# Recognition of an ANTAR Domain-Containing Protein by a Minibinder

The target is an ANTAR domain-containing protein from Nocardiaceae.

Target sequence: MTDNPAAELVTRTTIDRAVGVLIALRGCSPEDAFAELAAHSFRFDVSLVQSARSIVAAARGMDSANGVAGAAMTSAQQDWGSLLADRRDPFGHVA

Starting binder: SFFEELIKEFEDALKKLSDDDLSDSEILSLFTDLFLISEKAADSGNPELLQKFIKIVEKYMKKRKNSKIFEKYARIIIILLKILQRKAKNV

Here is the predicted structure of the unmutated complex.
């Protein structure tokens, strides 16, 4: 089993991707994006990394993903599903 | 010791986060560092160490009481520490 340095790199990469998705969706600061992941983690009792993985999977349009708990996917749809749907088809509405 | 090393690492990262001229990349890197350090503390089964981290954050909030941006950072870090405290209670 590979010890801490490799796991820390995977964690850092996962969080970076999730923060980037949230910045794109919200137009917010990195600290606000991080705070949103933390709030999701706290509210739905999933790990911070699971929160980060879930927003990235949801942004890819997935209902499930390897390495993402079903509870984290469900909660990501609750928090971010409508915002993600709007971003995929921002001009689908006729005014 | 391991605990002393974690305390030093946590405080060093927090000192850098208290600087005024951080890029977005630096801010994200420091929050991730603080999370990883605090996760190691939680995994060690030492709740006193997590409380020490909270005390360190409170010390820097007093030092930077006129910085609204640092107050915002500190509140985020306290949320992270509370998440890890809850995780540690459920082990």
């Amino acid at each position: 089993m590979t010890d801490n340095p490799a796991a820390e790199l995977v964690t850092r990469t996962t969080i970076d991707r999730a923060v980037g998705v949230l910045i794109a969706l919200r137009g917010c600061s990195p600290e606000d994006a991080f705070a949103e992941l933390a709030a999701h983690s706290f509210r739905f009792d999933v790990s911070l990394v699971q929160s980060a993985r879930s927003i990235v999977a949801a942004a890819r349009g997935m209902d499930s993903a390897n390495g993402v708990a079903g509870a984290a996917m469900t909660s990501a749809q609750q928090d971010w599903g409508s915002l993600l749907a709007d971003r995929r088809d921002p001009f689908g509405h006729v005014a | 010791s391991f605990f002393e090393e974690l305390i030093k690492e946590f405080e060093d990262a927090l000192k850098k986060l208290s600087d005024d001229d951080l890029s977005d990349s630096e801010i994200l890197s420091l929050f991730t560092d603080l999370f990883l350090i605090s996760e190691k503390a939680a995994d060690s089964g030492n709740p006193e160490l997590l409380q020490k981290f909270i005390k360190i954050v409170e010390k820097y909030m007093k030092k930077r009481k006129n910085s609204k941006i640092f107050e915002k950072y500190a509140r985020i870090i306290i949320i992270l520490l509370k998440i890890l405290q809850r995780k540690a209670k459920n082990v």

All structures and binding outcomes here are computational predictions, and none has been measured.

## The nonpolar patch around target F34

Step 1 makes I69->Y and L80->F in binder helix 4, and predicted affinity goes down. F80 rests on target F34 as the leucine does, while Y69 gives up a faint touch on target E31, so the rings add bulk without finding new partners. The starting design remains the template.

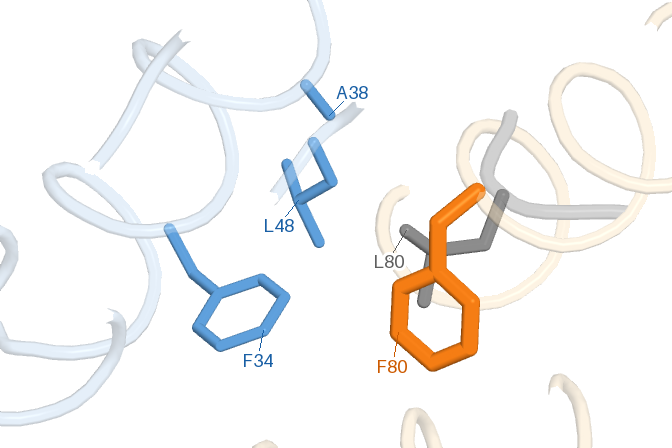
L80->F beside target F34, A38 and L48, with the old side chain gray, the new one orange and target residues blue. These views use one predicted model apiece and draw its polar contacts as dashes; the discussion ignores those that don't recur across predictions.

Step 2 pairs F35->I in helix 2 with I79->L in helix 4, and the computed verdict is an impaired binder. F35 spans target I15 and L48, whereas the shorter isoleucine trades I15 for F34. Residue 79 only grazes target A38 in either form, making the lost ring the likelier cause.

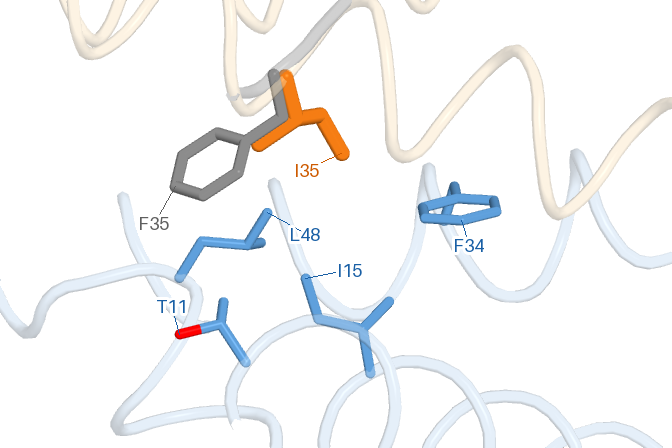
F35->I among target T11, I15, F34 and L48.

Step 3 combines F31->W, I79->L and I83->Y, which looks like a downgrade in silico. W31 keeps the same partners, target E31 and F34, and L79 meets target F42. Y83 leaves target A38 for the D45–S47 loop, hydrogen bonding to the S47 backbone. However, binder K72 and I76 lift off target E31 and binder D24 nears its like charge, which may outweigh the gains.

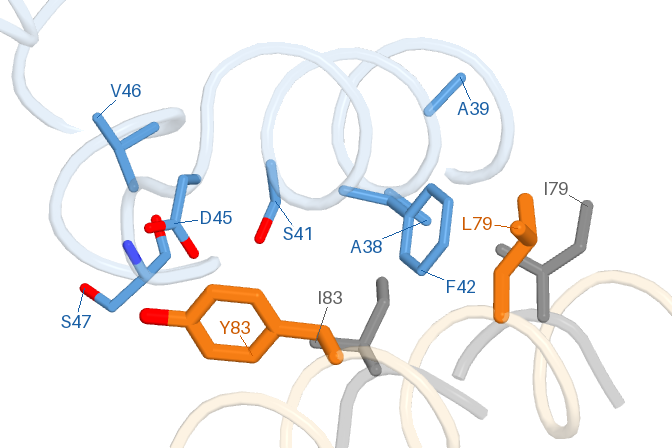
I83->Y and I79->L near target A38, F42 and the D45–S47 loop.

## The surfaces around target R12 and E31

With T32->A and I76->R in step 4, predicted affinity falls steeply, and no reliable complex emerges. In the template, T32 lies against target R12, and I76 against target E31 and A35. Alanine offers less surface and arginine brings a long, charged chain into a packing site, so either could be responsible.

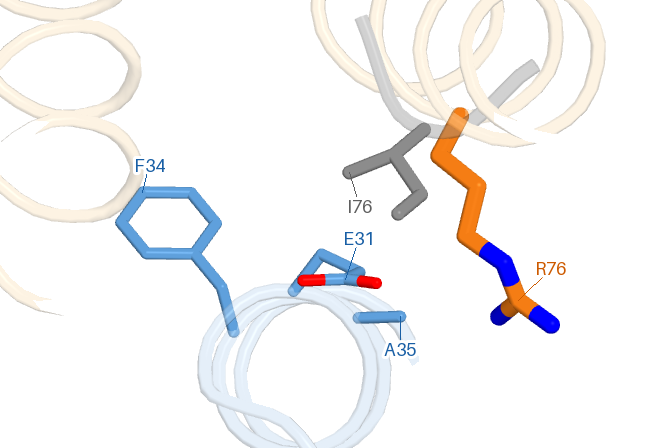
I76->R laid onto the template's pose, near target E31, F34 and A35.

Step 5, D33->N with I69->K, yields a binder predicted to be about equivalent. The salt bridge from D33 to target R12 becomes a hydrogen bond, binder S29 loses its backbone bond to that arginine, and K69 finds no lasting partner. A neutral polar group seems adequate at 33, but the template is unchanged.

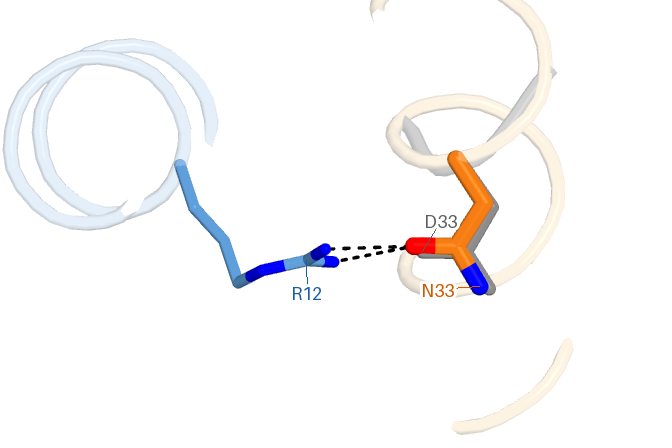
D33->N facing target R12.

Step 6 brings D24->R, K72->F and I76->V, a large downgrade in silico with no dependable binding mode. The template's D24 sits against target P30, and its K72 forms salt bridges with target E31 and D32. Phenylalanine cannot pair with these acids, and valine shortens the packing side chain at 76. The individual costs are unknown.

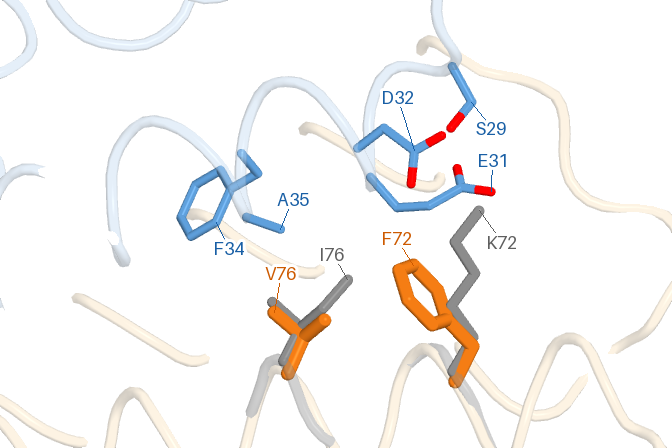
K72->F and I76->V laid onto the template's pose, near target E31, D32, F34 and A35.

Predicted affinity drops sharply in step 7, which makes F31->R, K40->L and L80->M. The variant has no well-defined placement, so only the old contacts offer clues. Arginine replaces a ring that covers target F34, leucine cannot keep the salt bridge from K40 to target E8, and methionine puts a more flexible chain against F34.

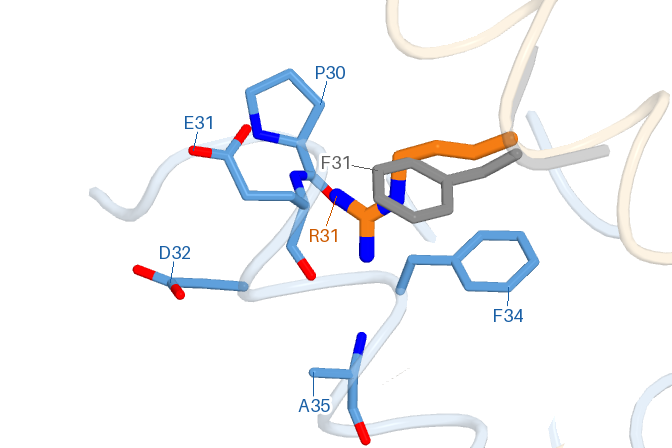
F31->R laid onto the template's pose, near target P30, E31 and F34.

For D24->K and I76->L in step 8, the computed verdict is a severely impaired binder that docks with little certainty. A lysine near target E31 seems reasonable, and leucine merely moves a branch of isoleucine. The shape of residue 76 may matter greatly against target E31 and A35, but the charge reversal at 24 cannot be ruled out.

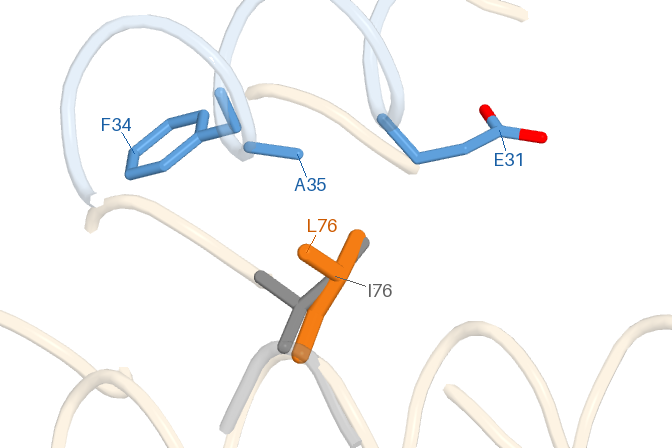
I76->L beside target E31, F34 and A35.

Step 9 introduces T32->D, Y73->K and I83->E, and the modelled result is a major downgrade without a trustworthy complex. In the template, these residues lie against target R12, E31 and the A38/F42 pair, respectively. D32 and K73 on the binder could offer complementary charges, but may be poor substitutes for packing. E83 also puts an acid near target D45.

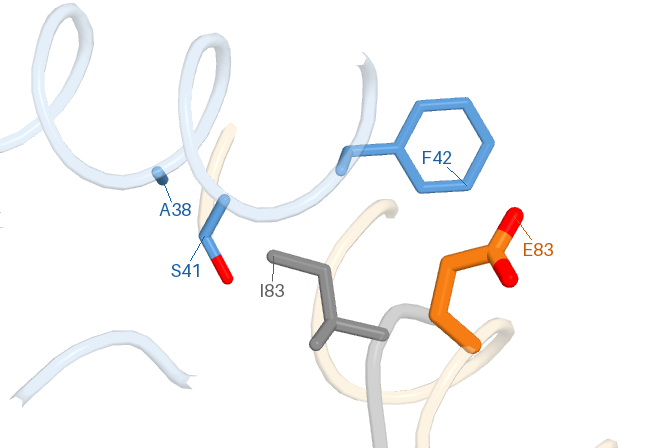
I83->E laid onto the template's pose, near target A38, S41 and F42.

## The target's N-terminal region and P30

Step 10 makes F2->Y and T32->I, and predicted affinity goes up. Y2, in helix 1, settles against target T2, where the phenylalanine has no stable partner. I32 stays on target R12 and also reaches I15, its extra nonpolar surface plausibly suiting both the arginine's hydrocarbon stem and the isoleucine. Either mutation may contribute, and both enter the template.

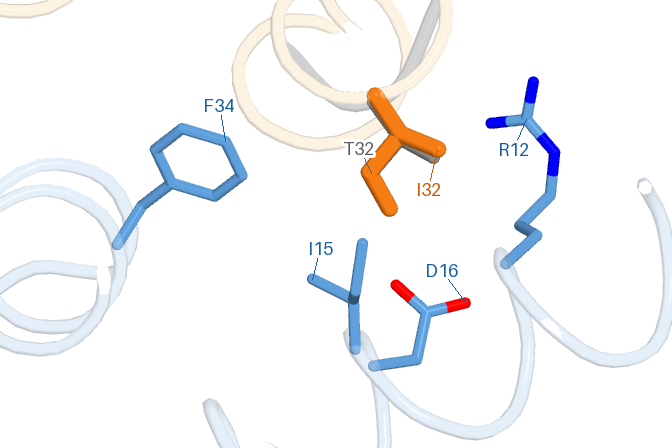
T32->I among target R12, I15, D16 and F34.

Step 11, D24->E with F35->L, gives a binder predicted to be impaired. E24 remains on target P30 and escapes the nearby like charge of target E31. But where F35 covers target T11, I15 and L48, leucine keeps only L48. As in step 2, the aliphatic replacement loses I15, suggesting that the ring's reach matters.

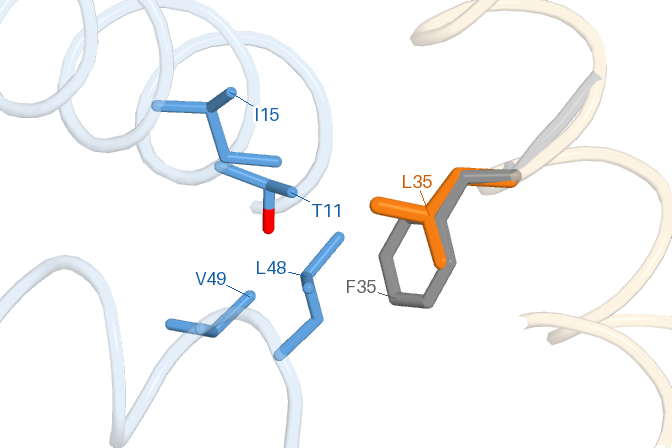
F35->L among target T11, I15, L48 and V49.

Step 12 tests D24->L and S29->Q, and the calculation reads as a downgrade. L24 keeps the contact with target P30 while shedding a charge, and Q29 hydrogen bonds to target R12 and D16, where the serine only brushes R12. These apparent gains leave the result unexplained. The step 10 template stays.

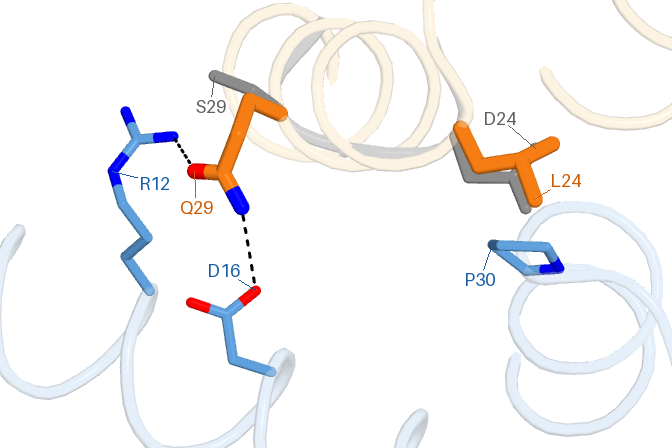
S29->Q and D24->L near target R12, D16 and P30.

## Helix 4 from target E31 to the D45 loop

Predicted affinity rises in step 13, with I69->K, Y73->N and I83->R. K69 and N73 only skim target E31, which binder I27 now packs against. The old I83 lies on target A38, S41 and F42. Arginine instead runs along F42 and V46, hydrogen bonds to the backbone of D45 and V46, and forms a salt bridge with D45. This match of stem and charged tip is the likeliest source of the gain, though it is not tested alone. All three mutations join the template.

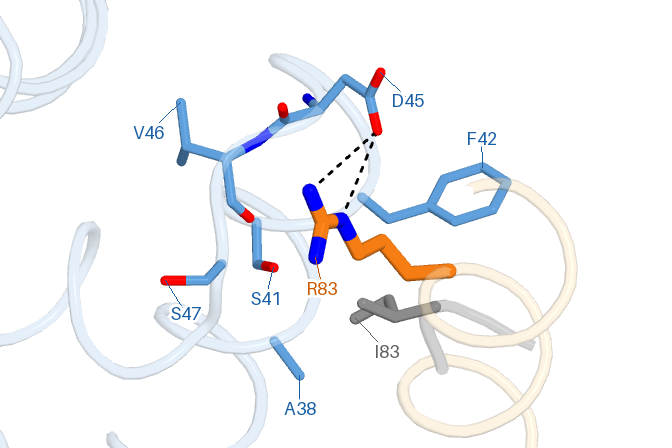
I83->R beside target F42, D45, V46 and S47.

Step 14 applies I32->K, N73->H and L80->K, and the computed verdict is a heavily impaired binder with no settled position on the target. N73 has little contact to lose. I32, however, lies on target R12 and I15, and L80 on target F34, A38 and L48. Lysines here would probably bury charge, with K32 also facing the positive R12.

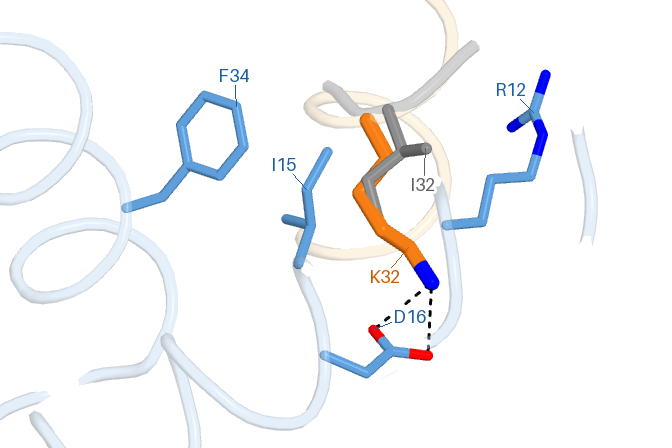
I32->K near target R12, I15, D16 and F34.

Step 15, with E9->L, N73->T and R83->L, looks like a downgrade in silico. L9 loses a faint contact with target M1, and T73 stays marginal at target E31. L83 packs against target S41 and F42 but cannot make the arginine's polar bonds to the loop, and binder I79 slips off target A38 and F42. A new salt bridge from binder K69 to target E31 apparently does not compensate.

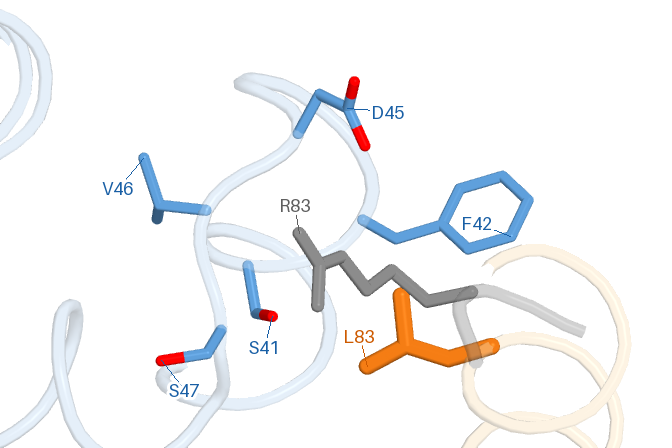
R83->L beside target S41, F42, D45 and V46.

With I76->W and R83->Y in step 16, predicted affinity plunges and the binding mode becomes uncertain. Tryptophan is probably too large for the place I76 fills against target F34 and A35, and tyrosine forfeits the salt bridge to target D45. Since Y83 still docks in step 3, suspicion falls more on W76.

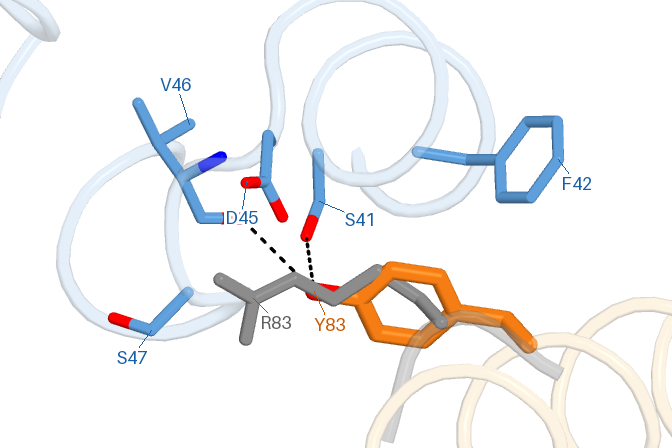
R83->Y near target F42, D45, V46 and S47.

## The interface as a whole

The best design is the step 13 template, carrying F2->Y, T32->I, I69->K, Y73->N and I83->R. It is predicted to bind better than the starting design, with a confidently modelled interface.

Final binder: SYFEELIKEFEDALKKLSDDDLSDSEILSLFIDLFLISEKAADSGNPELLQKFIKIVEKYMKKRKNSKKFEKNARIIIILLKRLQRKAKNV

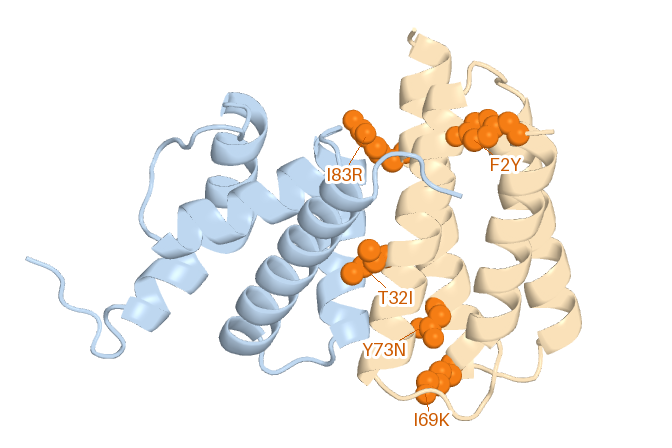
The final complex, with the target pale blue, the binder pale orange and the side chains that differ from the start as orange spheres.

The predictions favor a nonpolar center built from binder helices 2 and 4. Binder L28, F31, I76 and L80 surround target F34, while I32 and F35 cover target I15. Position 35 appears to need the reach of a ring, and position 32 a branched nonpolar chain. Isoleucine is the safest choice at 76, since every variant replacing it loses a reliable complex, although each carries other mutations too.

Around this center, the favored design pairs binder K40 with target E8, K72 with target D32, and R83 and R86 with target D45. Binder D33 meets target R12, where asparagine also seems tolerated. Arginine looks best suited to position 83, combining packing on target F42 with bonds to the loop backbone.

The predictions argue against smaller side chains at 35, and against new charges at 31, 32, 76 and 80. Larger rings at 31, 76 and 80 appear only in variants predicted to be weaker, and added hydrogen bonds, such as those of Q29, do not by themselves guarantee a predicted gain.